# An antibody Fv against ribosomal protein L18

The target, 50S ribosomal protein L18 from Flavobacteriales: MKGNNRNIRNMNIPRLSVFRSNKEIYVQIIDDINQITLISYSSIIEKKKNNKKMTKSEMSNIVGKKIAEKMLKLKIKKIFVDIKKYRYKGRIKILIEAIRKNGIKI

The starting Fv, numbered sequentially along each chain: VH: QVQLPESGPRLVKPSETLSLTCSVSGESIDSGIYEWTWIRQHPGKGLEWIGNIFPNGRGQYSPSLKTRLTISIDTSKNQFYLRLNSATAADTAVYYCARHGFGPDDSDSLVRADDVWGQGTTVTVSS VL: DIVMTQSPLSLPVTPGEPASISCRSSQSLLDYEGNNQLDWYLQKPGQSPQLLIYLASKRASGVPDRFSGSGSGTYFTLKISRVEAEDVGVYYCMQSRKYPPTFGQGTKVEIK

This is the structural model for those sequences.
């Protein structure tokens, strides 16, 4: 149990999974123990709720803020980030930093 | 228009590996917010979800198949794949690939539904 | 796994009349945001399945308004207000609340 923490995932901590296209970004918070998606949010949903035009970077920040708010409503304060194929830069970095800035421990 | 033809051997011997390819046409496999899915239909029976793969290389597998199952993706060929090791007669089915679309919705929830299906390919596992 | 049970398994119909199919799940399909993670598919003879209804009650693009879905929790219904000849095939409910997604056994709708 006390080995290299980078190689051991605490399954009680929900997993953040990110998917990105040329136009859109979305995020899911997954409970791997119970095999369910706890909450999710996407740029598509944000566009339906807000007619203000935004850059892709601004949209990534808003999606990160909104998913963090939803996490806090469910008392989820810590997550494991899973971006395996993506690099930590650009829209992915903006999303994750917005989540951290809005009260989620990563 | 998006199409998802399945291909691969129609006859597989018991204990061998069942291997299928889904070729995506009409869009780039990594251009949208999509989960790429395998589903099968046993003879004269209903549908069974097998597993999926996401653009970031992550996937979920049916627990009953997980130990024998690999799903993979090759964006340069616009294809995703199914490998099922140690085939048995119980694996005889029509195999479908499907796109799990991110469609319009009035709620905060992502829509997780299989909105585009391939035509299906029949695989028989027999001596 | 969540078990999905459809009723009836075979439904002979007369064109122009209503039809109703039920689907029961062994666990609630209601998620934490109040959505029922239940879809309906139709597999017409010789074809792949096609999406009809998602989130229990929302019609997929291009699906005629004679199809409607309802229900919540563990009990769901698909209704066809006036059956047409093109509506024959096998109808499946599917849950996506918990991995793995699971399907009902199917309801075969056919003309009398």
């Amino acid at each position: 149990m006390k080995g290299n923490n980078r190689n051991i995932r605490n399954m009680n901590i929900p997993r953040l999974s990110v998917f990105r296209s040329n136009k859109e970004i979305y995020v899911q918070i997954i409970d791997d123990i119970n095999q369910i998606t706890l909450i999710s949010y996407s740029s598509i949903i944000e566009k339906k709720k807000n007619n203000k035009k935004m850059t892709k970077s601004e949209m990534s920040n808003i999606v990160g803020k909104k998913i963090a708010e939803k996490m806090l409503k469910l008392k989820i304060k810590k997550i494991f980030v899973d971006i395996k194929k993506y690099r930590y830069k650009g829209r992915i970095k903006i999303l994750i930093e917005a989540i951290r800035k809005n009260g989620i421990k990563i | 228009q998006v199409q998802l033809p399945e291909s691969g051997p129609r006859l597989v011997k018991p204990s061998e590996t069942l291997s299928l390819t889904c070729s995506v046409s009409g869009e780039s496999i990594d251009s949208g917010i999509y989960e790429w899915t395998w589903i099968r239909q046993h003879p004269g029976k209903g549908l069974e979800w097998i597993g999926n793969i996401f653009p970031n290389g992550r996937g979920q597998y049916s627990p009953s198949l997980k130990t024998r199952l690999t799903i993979s993706i090759d964006t340069s060929k616009n294809q995703f794949y199914l490998r099922l090791n140690s085939a048995t007669a119980a694996d005889t089915a029509v195999y479908y690939c499907a796109r799990h679309g991110f469609g319009p919705d009035d709620s905060d929830s992502l829509v997780r539904a299989d909105d585009v299906w391939g035509q299906g390919t029949t695989v028989t596992v027999s001596s | 796994d969540i078990v999905m049970t459809q009723s009836p398994l075979s439904l002979p119909v007369t064109p122009g009349e209503p039809a109703s199919i039920s689907c029961r799940s062994s666990q609630s399909l209601l998620d934490y945001e109040g959505n029922n993670q239940l879809d309906w598919y139709l597999q017409k003879p010789g074809q792949s399945p096609q999406l009809l209804i998602y989130l229990a009650s929302k019609r997929a693009s291009g699906v005629p308004d004679r199809f409607s879905g309802s229900g919540s929790g563990t009990y769901f219904t698909l209704k066809i207000s006036r059956v047409e000849a093109e509506d024959v095939g096998v109808y499946y409910c599917m849950q996506s609340r918990k991995y793995p997604p699971t399907f009902g056994q199917g309801t075969k709708v056919e003309i009398k």

The heavy chain covers target Phe19 and Tyr26 on the strands and reaches helical Ile44. The light chain lies along target Gln35 to Ile39, extending to Lys70 and Leu74. All structures and binding effects here are computed predictions, not experimental findings.

## The CDR1 loops and heavy CDR3

Trial 1, asparagine in place of heavy Asp108 and phenylalanine in place of light Tyr32, is predicted to make the binder far less potent. Asp108 pairs with target Lys49, and Tyr32 rests on target Leu38 and Leu74. The variant lacks a reliable pose; losing either the charge or the hydroxyl could be responsible.

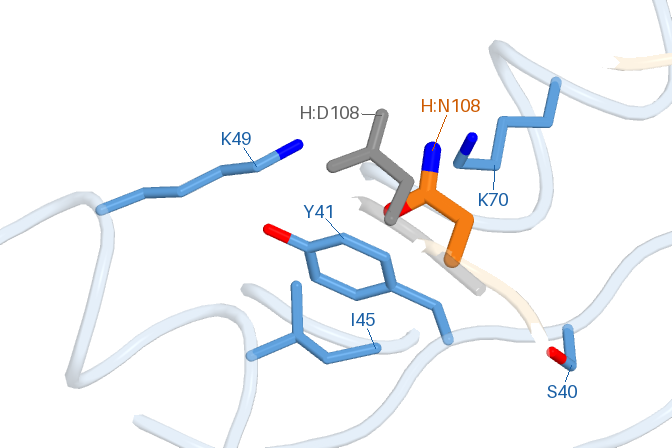
Asparagine in place of heavy Asp108 near target Lys49, with the old side chain gray, the new orange and target residues blue. These views use one predicted model apiece and draw its polar contacts as dashes; the text counts only contacts that most of the models share.

Trial 2 puts serine in place of heavy Gly32 and lysine in place of heavy Asp106. The computed verdict is much worse binding. The originals only graze target Ser21 and Lys48, respectively, and the variant cannot be placed confidently. Lysine near lysine might repel.

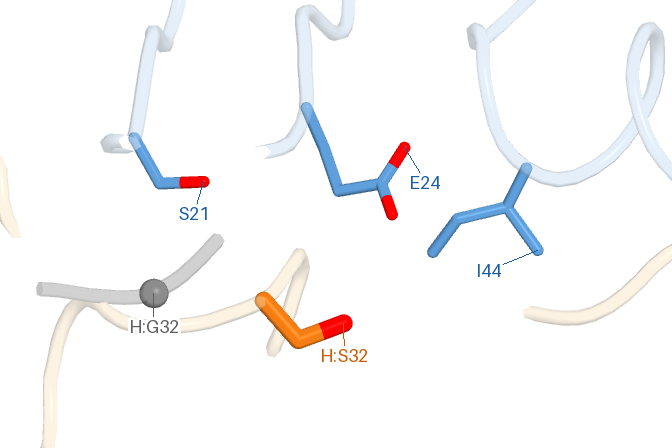
Serine in place of heavy Gly32, with target Ser21, Glu24 and Ile44.

## Heavy CDR2 and its neighbours

Trial 3, alanine in place of heavy Gly32, aspartate in place of heavy Asn56 and glutamate in place of heavy Gly103, brings a large predicted affinity loss. Asn56 hydrogen-bonds to the backbone of target Val18 and contacts Phe19 and Tyr86. No dependable pose emerges. The glycines hardly engage the target, but may permit necessary loop conformations.

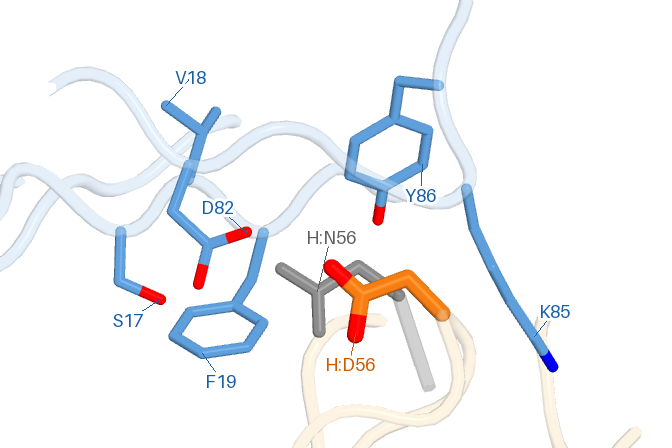
Aspartate in place of heavy Asn56, overlaid on the earlier pose, near target Val18, Phe19 and Tyr86.

In trial 4, alanine in place of heavy Pro55 and valine in place of heavy Pro104 are expected to weaken binding greatly. Pro55 sits against target Phe19, while Pro104 brushes target Lys48. The variant's placement is uncertain, perhaps because removing prolines loosens both loops.

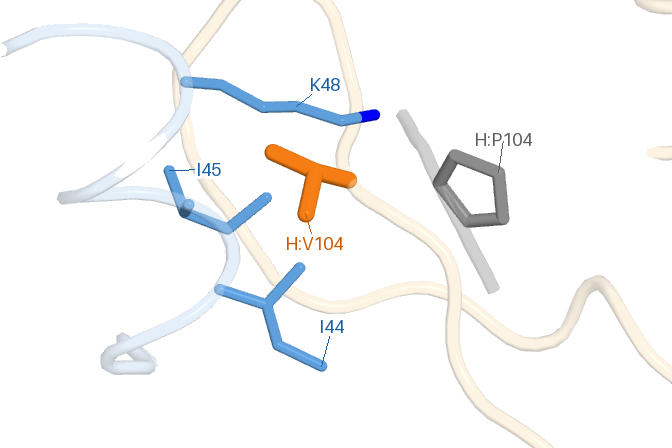
Valine in place of heavy Pro104, overlaid on the earlier pose, near target Ile44, Ile45 and Lys48.

For trial 5, glutamate in place of heavy Asp105 and isoleucine in place of light Tyr32, the modelled verdict is far worse. Asp105 has no lasting target contact. No pose is trustworthy, though branched isoleucine may cover the target leucines less well than a flat ring.

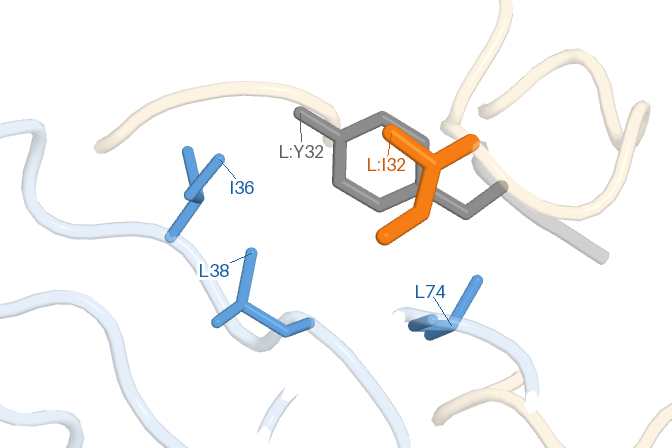
Isoleucine in place of light Tyr32, with target Ile36, Leu38 and Leu74.

Trial 6, tryptophan in place of heavy Pro55 and asparagine in place of heavy Arg58, gives a steep drop in predicted affinity. The pose is unresolved. Asparagine cannot keep Arg58's salt bridge to target Asp82, and tryptophan may crowd target Phe19.

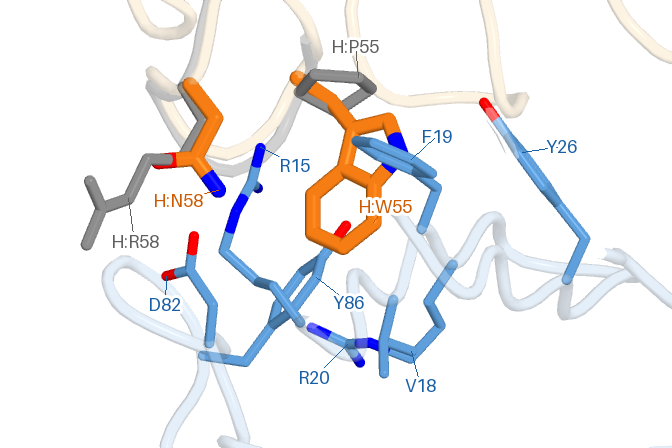
Tryptophan in place of heavy Pro55 and asparagine in place of heavy Arg58, overlaid on the earlier pose, near target Phe19 and Asp82.

Trial 7, alanine in place of heavy Gly32 with valine in place of heavy Pro104, is predicted to leave the binder much less potent. Docking is again uncertain. The originals' marginal contacts explain little, so loop shape may matter.

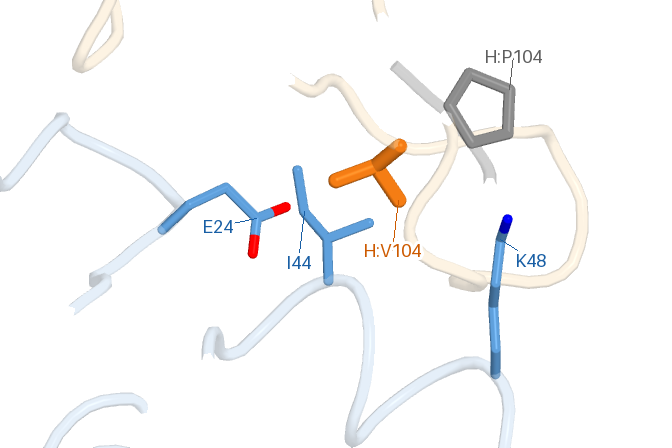
Valine in place of heavy Pro104, overlaid on the earlier pose, near target Glu24, Ile44 and Lys48.

Trial 8 has tyrosine in place of heavy Phe54 and glutamate in place of heavy Asp105. Computed binding worsens sharply, without a credible pose. Phe54 lies against target Phe19, where a hydroxyl might be costly to bury, but the glutamate is equally suspect.

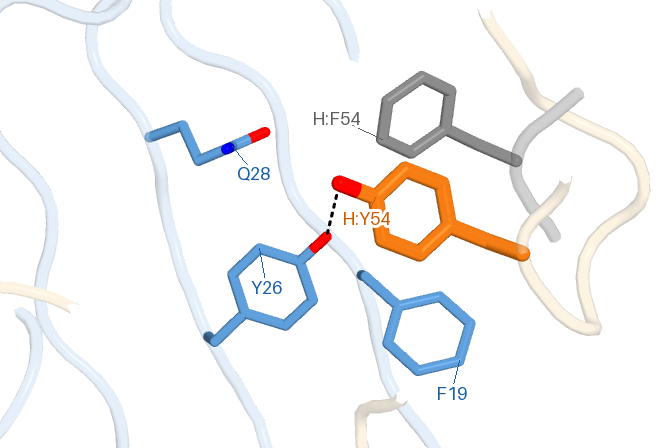
Tyrosine in place of heavy Phe54, with target Phe19, Tyr26 and Gln28.

## Light CDR3 and heavy CDR1

Trial 9 combines serine in place of heavy Arg58, arginine in place of heavy Ser109 and arginine in place of light Tyr99, for a predicted affinity gain. Arg99 keeps tyrosine's backbone hydrogen bond with target Gln35 and adds bonds to Thr37 and the Gln35 and Ile36 backbone, as suits a long hydrogen-bond donor. Ser58 trades the bridge to target Asp82 for contact with Lys84. Position 109 stays marginal, shifting from target Ile45 to Ser40. The mutations share the credit and carry forward in the best design so far.

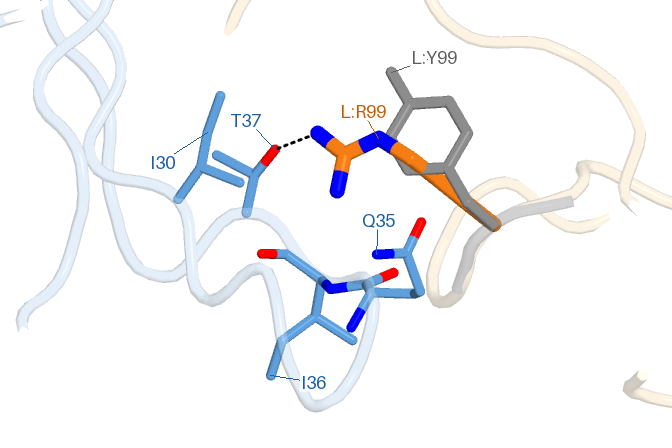
Arginine in place of light Tyr99, with target Gln35, Ile36 and Thr37.

In trial 10, alanine in place of heavy Gly32 and arginine in place of heavy Ile33 are expected to cut potency severely. Ala32 now meets target Glu24, but Arg33 exchanges isoleucine's contacts with target Arg20, Ser21, Glu24 and Tyr26 for Ile44 alone. Light Arg99 also loses its bond to target Thr37, suggesting a disturbance across the interface.

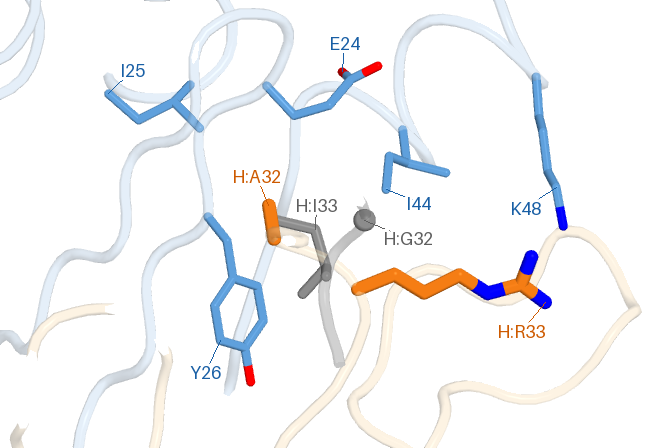
Arginine in place of heavy Ile33 and alanine in place of heavy Gly32, with the old binder overlaid on the new pose, near target Glu24, Tyr26 and Ile44.

Trial 11 tests phenylalanine in place of heavy Ile33, alanine in place of heavy Gln60 and serine in place of light Tyr32. The predicted verdict is much worse, with no settled pose. Gln60 only skims target Gln35. Phenylalanine may fit isoleucine's niche poorly, and serine is probably too small to cover target Ile36, Leu38 and Leu74.

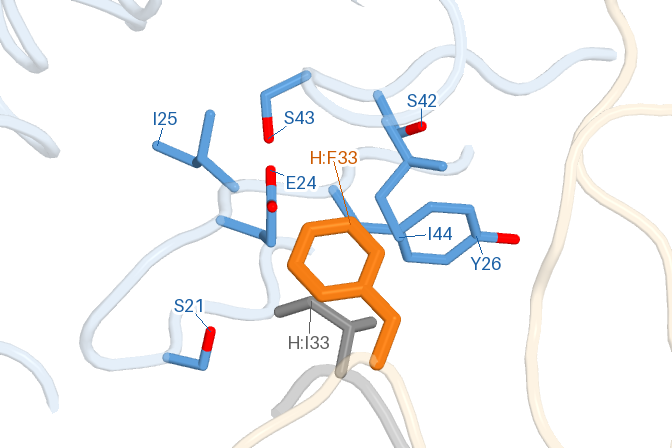
Phenylalanine in place of heavy Ile33, with target Glu24, Tyr26 and Ile44.

Trial 12, aspartate in place of heavy Arg109 and arginine in place of light Lys98, raises predicted affinity. Asp109 settles against target Ile45, and its charge may suit that lysine-rich stretch. Arg98 extends lysine's contact with target Ile36 to Gln35, while heavy Phe54 gains target Tyr26. Both mutations are kept, their contributions unseparated.

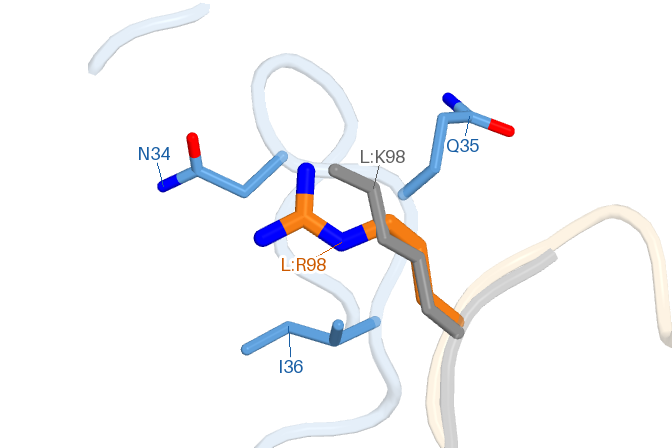
Arginine in place of light Lys98, with target Asn34, Gln35 and Ile36.

## Heavy CDR2 and the surrounding loops

In trial 13, aspartate in place of heavy Asn56 and valine in place of light Leu29 are predicted to make the binder more potent. Asp56 retains asparagine's packing on target Phe19 and Tyr86, adding a salt bridge to Lys84 and a hydrogen bond to Tyr86. New hydrogen bonds also join heavy Ser58 to target Lys84 and light Arg97 to the target Thr37 backbone. Neither residue at light 29 steadily contacts the target, so aspartate is the likelier contributor. In trial 3 it had different companion mutations and Arg58 nearby, which may explain the contrast. Both mutations carry forward.

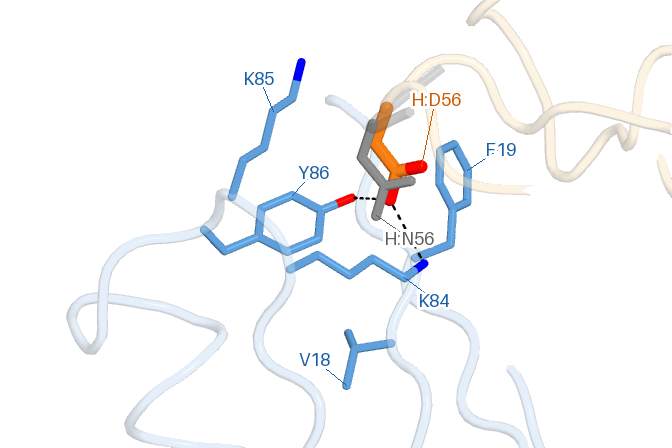
Aspartate in place of heavy Asn56, with target Phe19, Lys84 and Tyr86.

Trial 14 brings alanine in place of heavy Gly32, arginine in place of heavy Ile33 and tyrosine in place of heavy Gln60. Modelled binding is far worse than for the best design so far, and the pose is unreliable. Ile33 nestles among target Phe19, Glu24, Tyr26 and Ile44, a largely hydrophobic setting that probably disfavors arginine.

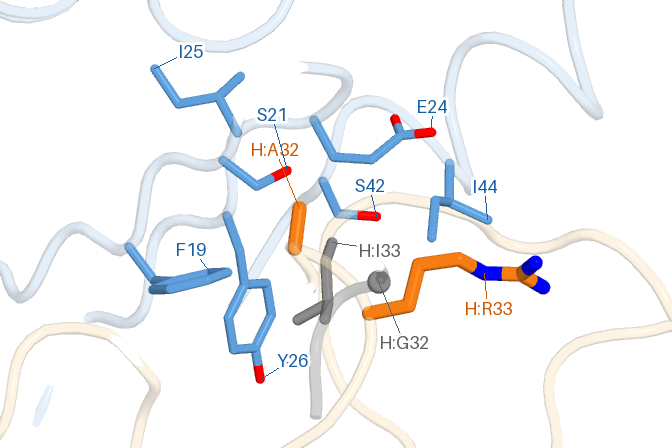
Arginine in place of heavy Ile33 and alanine in place of heavy Gly32, overlaid on the earlier pose, near target Phe19, Tyr26 and Ile44.

Trial 15, asparagine in place of heavy Asp56, glutamate in place of heavy Gly103 and lysine in place of light Arg98, causes a large predicted affinity loss. No convincing pose remains. The reversions remove the charge facing target Lys84 and may cost Arg98's hydrogen bond to the target Asn34 backbone. Glutamate might also crowd target Ile44.

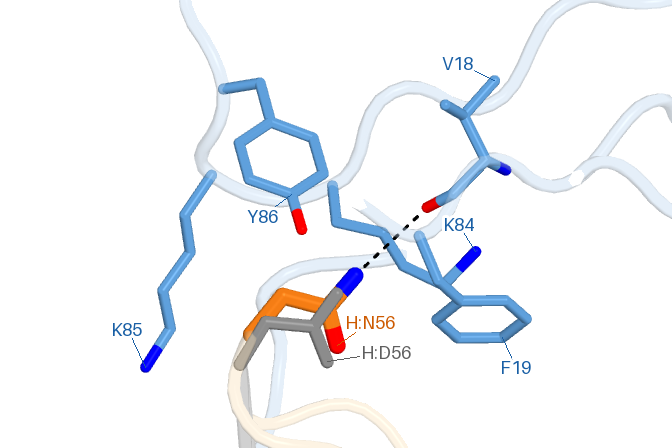
Asparagine in place of heavy Asp56, with target Phe19, Lys84 and Tyr86.

Trial 16, tryptophan in place of heavy Phe54 and arginine in place of heavy Ser58, is expected to reduce potency. Tryptophan keeps the same partners, target Phe19 and Tyr26. Arg58 bonds to target Ser17 and the Val18 backbone, but serine's bond to Lys84 disappears, as do heavy Asp56's salt bridge and its packing on target Tyr86. Arginine may compete with Lys84 for the aspartate.

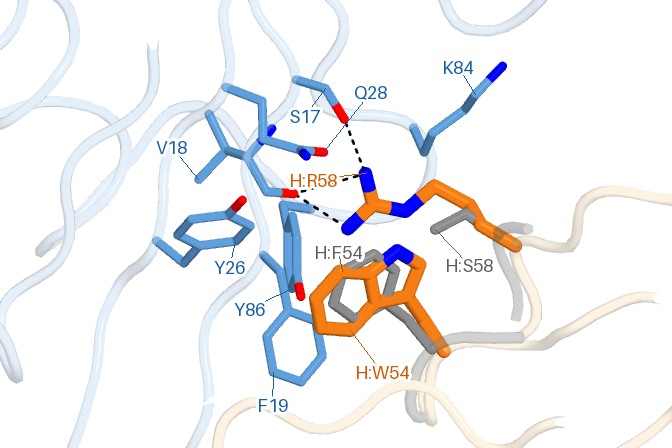
Tryptophan in place of heavy Phe54 and arginine in place of heavy Ser58, with target Phe19, Tyr26 and Lys84.

## The whole interface

The best design overall comes from trial 13, with a confidently modelled interface and far better predicted binding than the start: VH: QVQLPESGPRLVKPSETLSLTCSVSGESIDSGIYEWTWIRQHPGKGLEWIGNIFPDGSGQYSPSLKTRLTISIDTSKNQFYLRLNSATAADTAVYYCARHGFGPDDSDDLVRADDVWGQGTTVTVSS VL: DIVMTQSPLSLPVTPGEPASISCRSSQSVLDYEGNNQLDWYLQKPGQSPQLLIYLASKRASGVPDRFSGSGSGTYFTLKISRVEAEDVGVYYCMQSRRRPPTFGQGTKVEIK

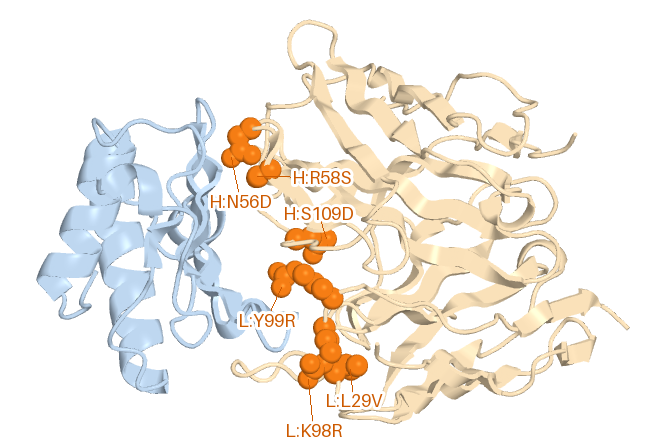
The final complex, target pale blue and binder pale orange, with side chains that differ from the start as orange spheres.

The predictions favor hydrophobic heavy Ile33, Phe54 and Pro55 around target Phe19 and Tyr26, with heavy Phe102 and Leu110 on the Ile44–Ile45 patch. They favor an acid at heavy 56 and a small polar residue at heavy 58 facing target Lys84, and aspartate at heavy 109. In the light chain, the preferred arrangement has arginines 97 to 99 hydrogen-bonding along target Asn34 to Thr37, aromatic Tyr32 over target Leu38 and Leu74, and acidic Glu33 opposite target Lys70.

They argue against restoring arginine at heavy 58 beside Asp56, and against replacing light Tyr32, heavy Ile33, or the heavy-loop glycines and prolines tested. Because every trial combined mutations, these cautions are firmer for the combinations than for any single residue.